Antibody Fv substitutions against the rhodanese domain of human dual specificity protein phosphatase 2

Target sequence: EAERTLLLDCRPFLAFCRRHVRAARPVPWNALLRRRARGPPAAVLACLLPDRALRTRLVRGELARAVVLDEGSASVAELRPDSPAHVLLAALLHETRAGPTAVYFLRGGFDGFQGCCPDLCS

Starting Fv: VH: QVQLVQSGAEVKKPGASVKVSCKASGYTFTYSLMHWVRQAPGQGLEWVGWISWKRGNTFYAQKFRGRVTMTRDTSISTAYMELSRLRSDDTAVYYCARDMLVYPEDALAYWGRGTLVTVSS VL: QAVLTQPPSVSGAPGQRVTISCTGSSSKNGGFLNIHWYQQLPGTAPKLLIYGDNERPSGVPDRFSGSKSGTSASLAITGLQAEDEADYYCQSYDLSGKVYVFGGGTQLTVL

Computed backbone of the complex, before any changes:
Amino acid sequence: EAERTLLLDCRPFLAFCRRHVRAARPVPWNALLRRRARGPPAAVLACLLPDRALRTRLVRGELARAVVLDEGSASVAELRPDSPAHVLLAALLHETRAGPTAVYFLRGGFDGFQGCCPDLCS
Amino acid sequence: QVQLVQSGAEVKKPGASVKVSCKASGYTFTYSLMHWVRQAPGQGLEWVGWISWKRGNTFYAQKFRGRVTMTRDTSISTAYMELSRLRSDDTAVYYCARDMLVYPEDALAYWGRGTLVTVSS
Amino acid sequence: QAVLTQPPSVSGAPGQRVTISCTGSSSKNGGFLNIHWYQQLPGTAPKLLIYGDNERPSGVPDRFSGSKSGTSASLAITGLQAEDEADYYCQSYDLSGKVYVFGGGTQLTVL
Repeated sequence: EAERTLLLDCRPFLAFCRRHVRAARPVPWNALLRRRARGPPAAVLACLLPDRALRTRLVRGELARAVVLDEGSASVAELRPDSPAHVLLAALLHETRAGPTAVYFLRGGFDGFQGCCPDLCS
Repeated sequence: QVQLVQSGAEVKKPGASVKVSCKASGYTFTYSLMHWVRQAPGQGLEWVGWISWKRGNTFYAQKFRGRVTMTRDTSISTAYMELSRLRSDDTAVYYCARDMLVYPEDALAYWGRGTLVTVSS
Repeated sequence: QAVLTQPPSVSGAPGQRVTISCTGSSSKNGGFLNIHWYQQLPGTAPKLLIYGDNERPSGVPDRFSGSKSGTSASLAITGLQAEDEADYYCQSYDLSGKVYVFGGGTQLTVL
């Protein structure tokens, strides 16, 4: 179940390094990537999820779930359109639309998760 | 048990304002949104907007911007929706609804019983 | 502009299976997130029936199921019973428009 779940952390890399959900992967984000957020969804996904093998499994529908988190947004509805979480969600939804992979946003982000599940953070 | 208790029915004239309340009991969710959804007689559900319990920020459907104001008072676990410059087509049951806390889902798990607002000349 | 389209009505005999479709269209780049389903019995508030496309909350019978393929989602009800006669709504979040969208509703009649 957990092995079929991809957990993507859109917090700044330094925050990720200080503490993060176990097995989460950091999503790169900088000024250059922000400009490229206006490109085709496949190119955006390649920038934000550079691990080619993982991206291939995702696009092939070999993962059950992809979960995106940020610092502490209560809902996707609170995301700014130019934020990394919003950009990643849009790319994921487009690239997985033909397959079975479900795309989720983790309500409360890392703040909420570490409050309820500190043992699952490293 | 989560319960959402709404204020009673209101009858208003066109041009007036109405303020509906929704008190949450049983549990307070820091990372939840309170949604407002209305249903005109014989019609479907229409999303009005949401307010964040933690931050107090709001987002409204375009149709209601400029006429709706959502607020909340966390000390008494109560959310409010005020709709101004009422028209006869604002006649509807107004529901508050709260999202599901336990899973990373935006589903509306908890609903109030609704407040009928009737706007008549 | 984002719309979830449902048939206005469906009907079935007791014991039969019915399905209710929910088809999304979006006028922008983002898409709809997960589909949720609500049952509304006459004179009552909506009740969450299915969330996350296919998950059942505690207390919802397993004869209710959800599925999703592409831009289309479906609610299936097997072993149809008289108490299933209600209005059913799908709902999702349109990421690009930042709006919560309900389908127009489907009136289920049990014959």

The heavy chain meets the target around A74 to E78 and Y104 to G112, with a salt bridge between heavy D99 and target R107. The light chain shares these edges and also covers a largely hydrophobic helix face at target H86, L89, A90 and L93.

Numbering is sequential along each chain. Antibody residues are marked heavy or light, and all others belong to the target. Every structure and outcome here comes from computation rather than measurement.

1. The first trial pairs heavy M to D at position 100 with light Y to V at position 93. The methionine's backbone hydrogen-bonds to R107, and the tyrosine lies against V76 and A77. Together they are predicted to destabilize the complex severely, so the starting design stays. No reliable pose emerges. Losing the aromatic cover over V76 and A77 may contribute, but the two effects cannot be separated.

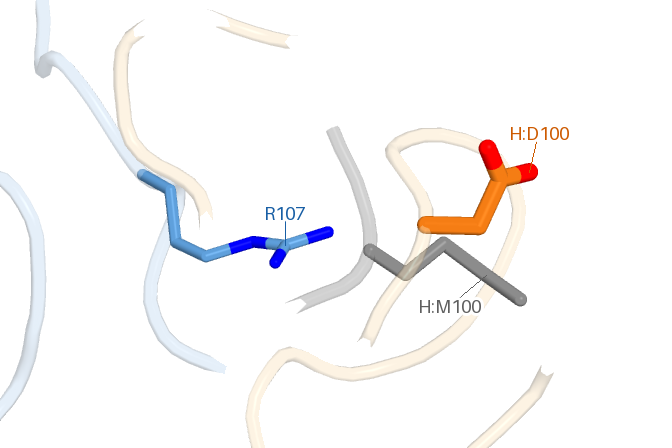
Heavy M to D at position 100 beside R107, with the old side chain gray, the new one orange and the target blue. Each close-up shows one of several predicted models, with close polar atoms joined by dashes; the text counts only contacts that most of the models share.

2. Heavy R to K at position 55 changes a CDR-H2 residue that only grazes E78. Predicted stability is about the same, and arginine is retained. Lysine is just as peripheral and carries the same charge, which probably explains the tolerance.

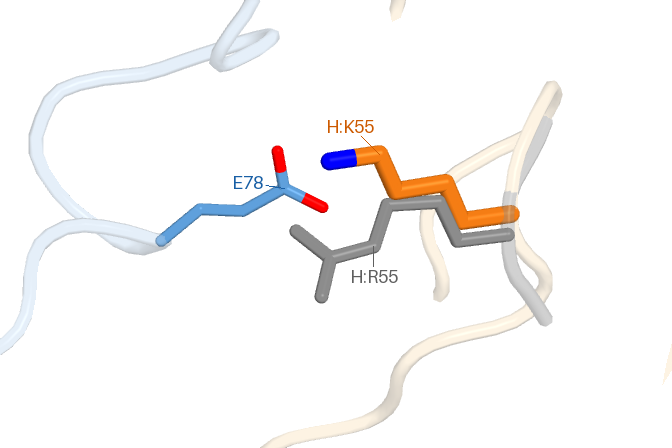
Heavy R to K at position 55, with target E78.

3. Next come heavy N to K at position 57 and light L to H at position 95. The asparagine hardly reaches E78, whereas the leucine nestles among H86, L89, A90 and L93 and hydrogen-bonds to H86 through its backbone. By the model, this variant is far less likely to bind, and it is dropped. It cannot be placed with confidence. A polar histidine plausibly suits that hydrophobic patch poorly, though neither substitution is tested alone.

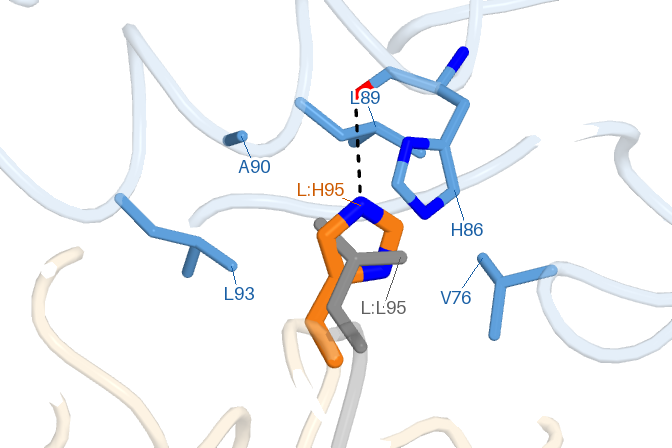
Light L to H at position 95, with target V76, H86, L89, A90 and L93.

4. Heavy E to D at position 105 shortens a CDR-H3 residue that rests against Y104 and bonds to R107 through its backbone. The prediction hardly moves, so glutamate stays. Aspartate keeps the backbone bond but leaves Y104. Heavy R55 gains a salt bridge to E78 while light N34 loses its hold on V103 and Y104, so gains and losses may cancel.

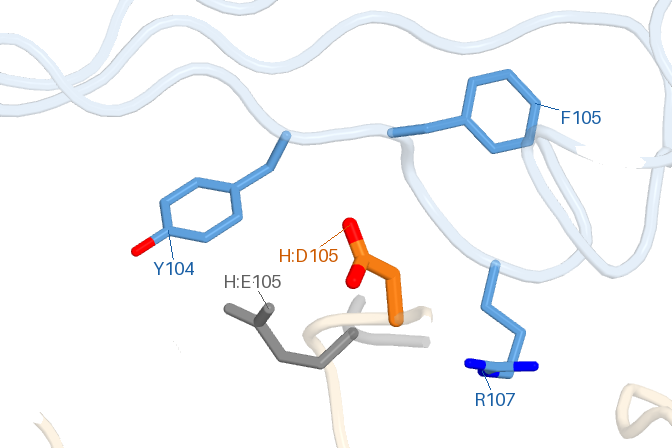
Heavy E to D at position 105, with target Y104, F105 and R107.

5. Light G to A at position 31 adds a methyl group in CDR-L1, where glycine just brushes L93. The model rates this as probably less likely to bind, and it is not kept. Alanine does contact L93, but light L33 leaves V76 and light N34 loses its bond to the V103 backbone. The small added contact may not pay for disturbing the loop.

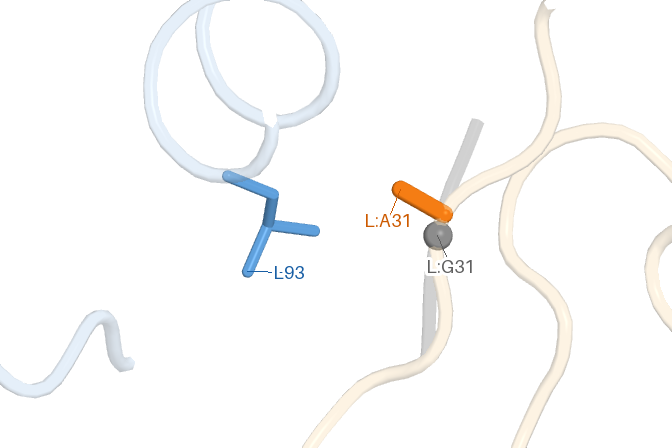
Light G to A at position 31, with target L93.

6. Heavy L to P at position 101 replaces a CDR-H3 leucine at the fringe of R107. The substitution is predicted to stabilize the complex and gives the best design so far. Proline has equally little direct contact, but heavy R55 now forms a salt bridge with E78, and heavy N57 replaces heavy S52 in hydrogen-bonding to it. Proline restricts the backbone, so it may hold the loop in a useful shape.

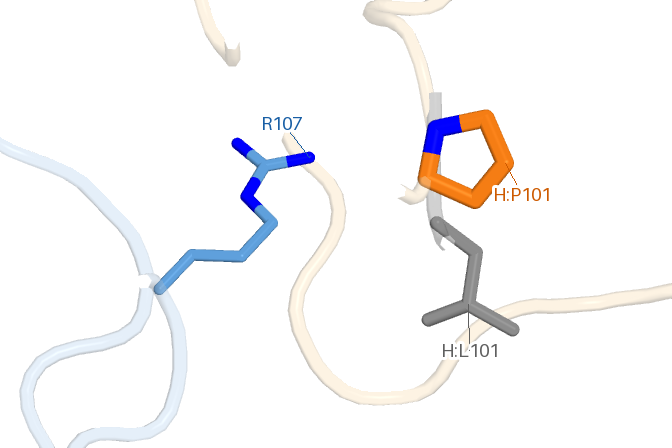
Heavy L to P at position 101, with target R107.

7. Heavy M to D at position 100 now comes alone, again replacing a methionine whose backbone bonds to R107. The variant is less likely to bind, by the model, and is set aside. Aspartate keeps that bond without forming a salt bridge, while heavy Y31 loses its own backbone bond to R107. An unpaired charge may be costly in this version of the loop.

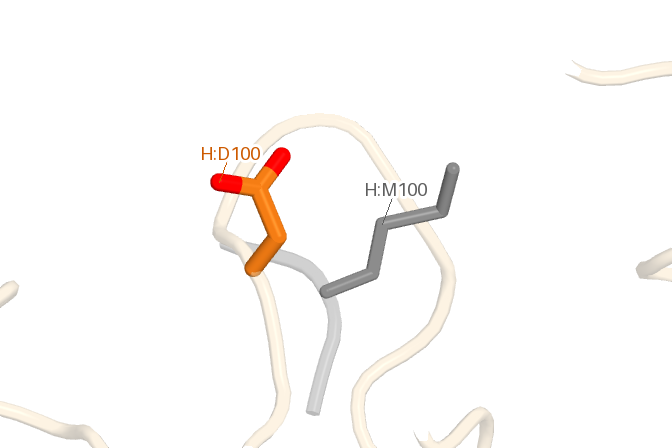
Heavy M to D at position 100, with no target residue close enough to draw.

8. Heavy E to D at position 105 returns in the proline-containing loop, where glutamate only skims R107. Predicted stability is essentially unchanged, and the substitution is not carried forward. Aspartate contacts S75 and R107 and hydrogen-bonds to S75 and the V76 backbone. Those bonds may merely repay the cost of taking a carboxylate out of water.

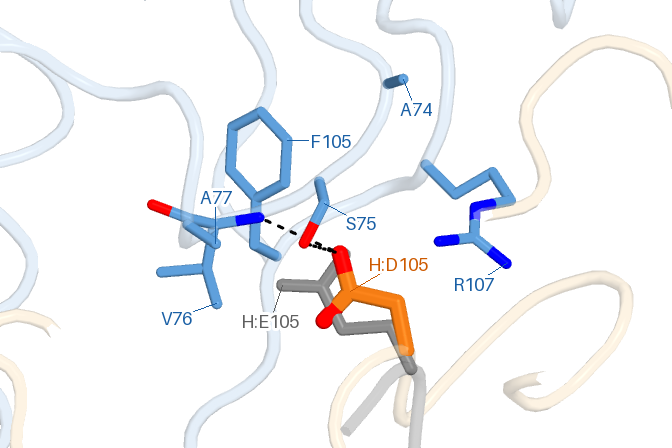
Heavy E to D at position 105, with target A74 to A77, F105 and R107.

9. This trial combines heavy Y to S at position 31 with heavy W to K at position 50. The tyrosine covers A74, G108 and G112 and makes a backbone bond to R107, while the tryptophan lies over A77 and E78. The pair is predicted to destabilize the complex and is discarded. In a shifted pose, serine keeps the backbone bond and touches F113, and lysine hydrogen-bonds to S75. Heavy R55 and heavy N57 lose their bonds to E78. Removing broad aromatic surfaces probably loosens the fit, though either substitution could dominate.

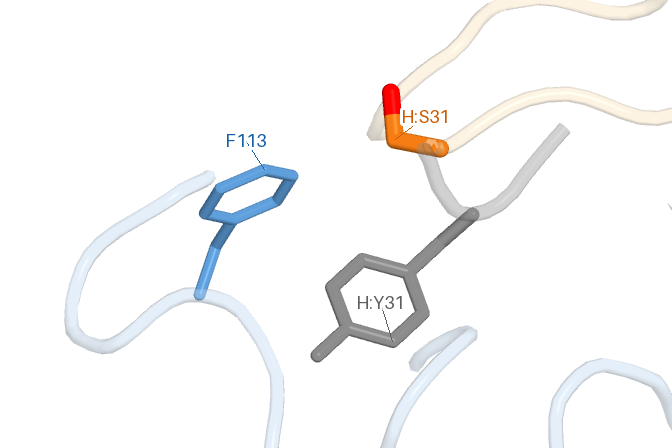
Heavy Y to S at position 31, with target F113 and the old binder laid onto the new pose.

10. Light G to L at position 31 accompanies light N to H at position 34. The glycine scarcely meets L93, and the asparagine now sits at the margin of V103 and Y104. By the model, the result is more likely to bind, making it the best design so far. Leucine reaches A90, L93 and H94, while histidine leans on Y104 and hydrogen-bonds to the V103 backbone. CDR-L1 thus appears to grip both helix and strand, although this trial cannot divide the credit.

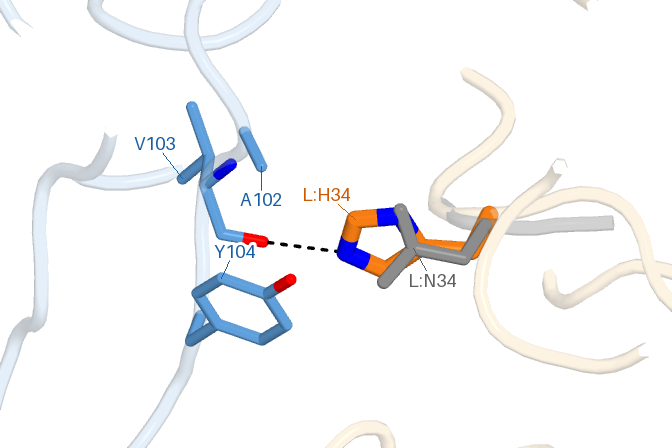
Light N to H at position 34, with target A102, V103 and Y104.

11. Heavy E to P at position 105 removes a glutamate that currently contacts V76, F105 and R107. The variant is about as likely to bind, by the model, and is not adopted. Proline sits against R107 and bonds to it through the backbone. This suggests that the position does not need a negative charge.

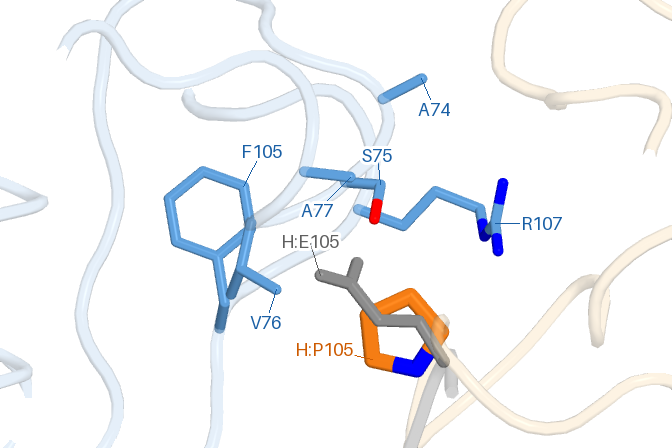
Heavy E to P at position 105, with target A74 to A77, F105 and R107.

12. Light L to Y at position 31 puts an aromatic ring where leucine meets A90, L93 and H94. This is predicted to destabilize the complex, so leucine remains. Tyrosine touches the same residues, but light L33 loses contact with L93. The ring may crowd its neighbor, whereas alanine may have been too small to gain much from this surface.

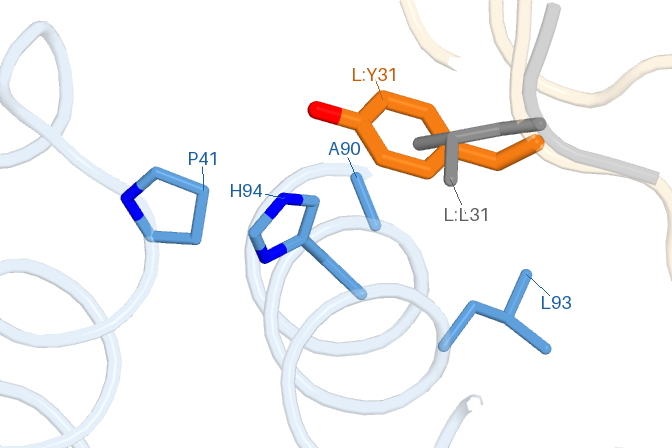
Light L to Y at position 31, with target P41, A90, L93 and H94.

13. Heavy Y to W at position 31 is tried with heavy R to Y at position 55. The original tyrosine contacts A74 and G108 and has a backbone bond to R107, while the arginine is only marginally near E78 in this pose. Predicted stability stays level, and neither is kept. Tryptophan retains just A74, and the new tyrosine remains peripheral to E78. Added contacts from heavy Y103 to L106 and R107 may compensate.

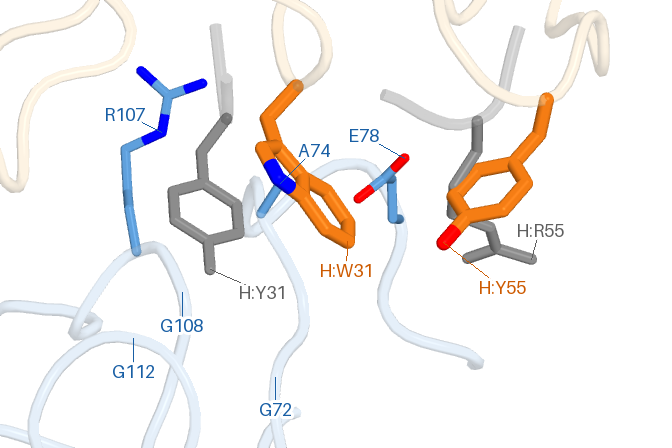
Heavy Y to W at position 31 and R to Y at position 55, with target residues including A74, E78, R107 and G108.

14. Heavy M to D at position 100 and heavy E to D at position 105 now come together. The methionine has its backbone bond to R107, and the glutamate contacts V76, F105 and R107. The combination is predicted to stabilize the complex slightly and becomes the best design so far. Both aspartates only graze R107, with heavy D105 also brushing Y104, so the contacts do not explain the gain. Singly, in earlier designs, the first was unfavorable and the second neutral, which suggests that the surrounding sequence matters.

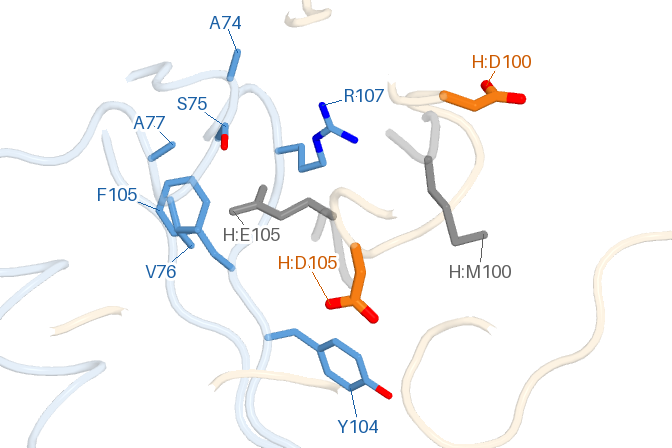
Heavy M to D at position 100 and E to D at position 105, with target A74 to A77, Y104, F105 and R107.

15. Light H to D at position 34 replaces a ring that contacts A102 and Y104 in a residue hydrogen-bonded to the V103 backbone. The model finds the variant less likely to bind, and histidine stays. Aspartate manages only a glancing contact with Y104. It probably lacks the reach and flat surface that this strand favors.

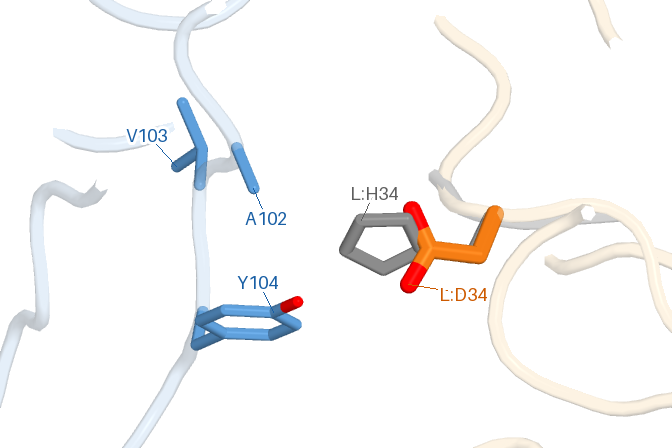
Light H to D at position 34, with target A102, V103 and Y104.

16. Light K to R at position 98 alters a CDR-L3 lysine that touches P81 and hydrogen-bonds to the backbones of A77 and L79. Arginine is predicted to stabilize the complex and joins the best design so far. It keeps the P81 contact but shows neither hydrogen bond. Its flat guanidinium group might sit better against proline, but the contacts alone do not account for the improvement.

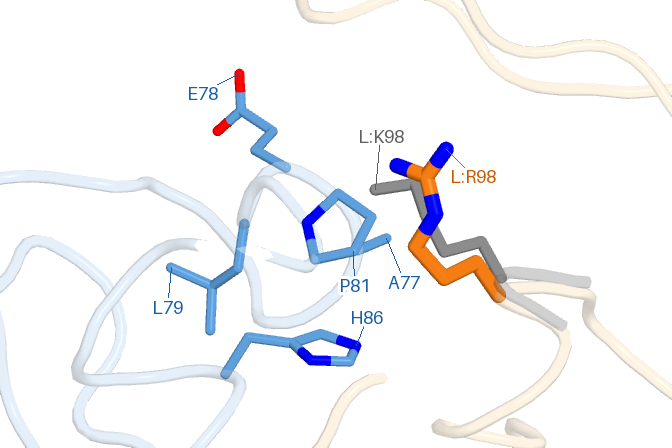
Light K to R at position 98, with target A77, E78, L79, P81 and H86.

17. Heavy V to E at position 102 adds charge at a CDR-H3 position with no consistent target contact. The modelled likelihood of binding is much the same, so valine is retained. Glutamate finds no steady partner either, and may simply face solvent.

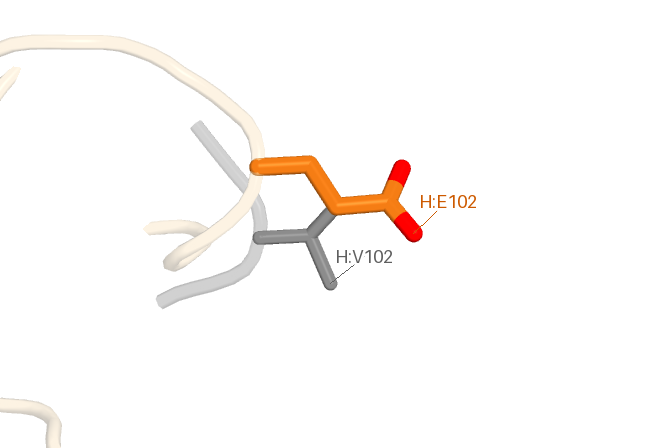
Heavy V to E at position 102, with no target residue close enough to draw.

18. Light Y to F at position 93 removes the hydroxyl from the ring lying against V76 and A77. The substitution is predicted to destabilize the complex and is not kept. Phenylalanine preserves those contacts, but light L33 leaves V76 and L93, and heavy R55 loses its salt bridge to E78. The hydroxyl may help position the surrounding loops, even without a direct bond to the target.

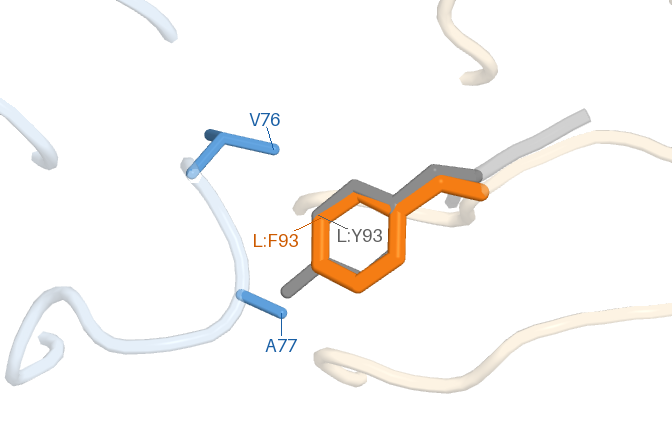
Light Y to F at position 93, with target V76 and A77.

The best design overall comes from trial 16. It carries heavy D100, heavy P101 and heavy D105 along with light L31, light H34 and light R98. By the model, it is far more likely to bind than the starting design, although its predicted interface is only moderately confident.

Final Fv: VH: QVQLVQSGAEVKKPGASVKVSCKASGYTFTYSLMHWVRQAPGQGLEWVGWISWKRGNTFYAQKFRGRVTMTRDTSISTAYMELSRLRSDDTAVYYCARDDPVYPDDALAYWGRGTLVTVSS VL: QAVLTQPPSVSGAPGQRVTISCTGSSSKNGLFLHIHWYQQLPGTAPKLLIYGDNERPSGVPDRFSGSKSGTSASLAITGLQAEDEADYYCQSYDLSGRVYVFGGGTQLTVL

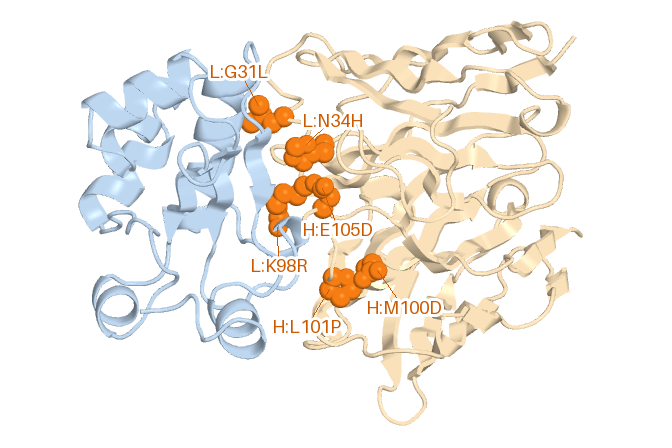
The whole final complex, with the target pale blue, the binder pale orange and side chains that differ from the start as orange spheres.

On the target helix from H86 to H94, the predictions favor medium-sized hydrophobic side chains, supplied by light L31, light L33 and light L95. The A102 to Y104 strand suits light H34, which offers both a ring and a hydrogen bond. Around V76 to E78, the preferred designs keep the aromatics light Y93, light Y100 and heavy W50, with heavy Y31 over A74. Beside P81, arginine is favored over lysine at light position 98.

The charged target residues have complementary partners in the final model: heavy D99 and heavy D106 for R107, and heavy S52 and heavy R55 for E78. Of these, only heavy position 55 is varied, and it appears tolerant. Proline is favored at heavy position 101, while heavy positions 102 and 105 accept the substitutions tried.

The predictions argue against tyrosine and probably alanine at light position 31, aspartate at light position 34, and removing the hydroxyl of light Y93. Paired trials also caution against polar replacements for light L95 and against stripping the rings from heavy Y31 and heavy W50 together. Aspartate at heavy position 100 is favored only in the later design with heavy D105, so it is best not transferred on its own.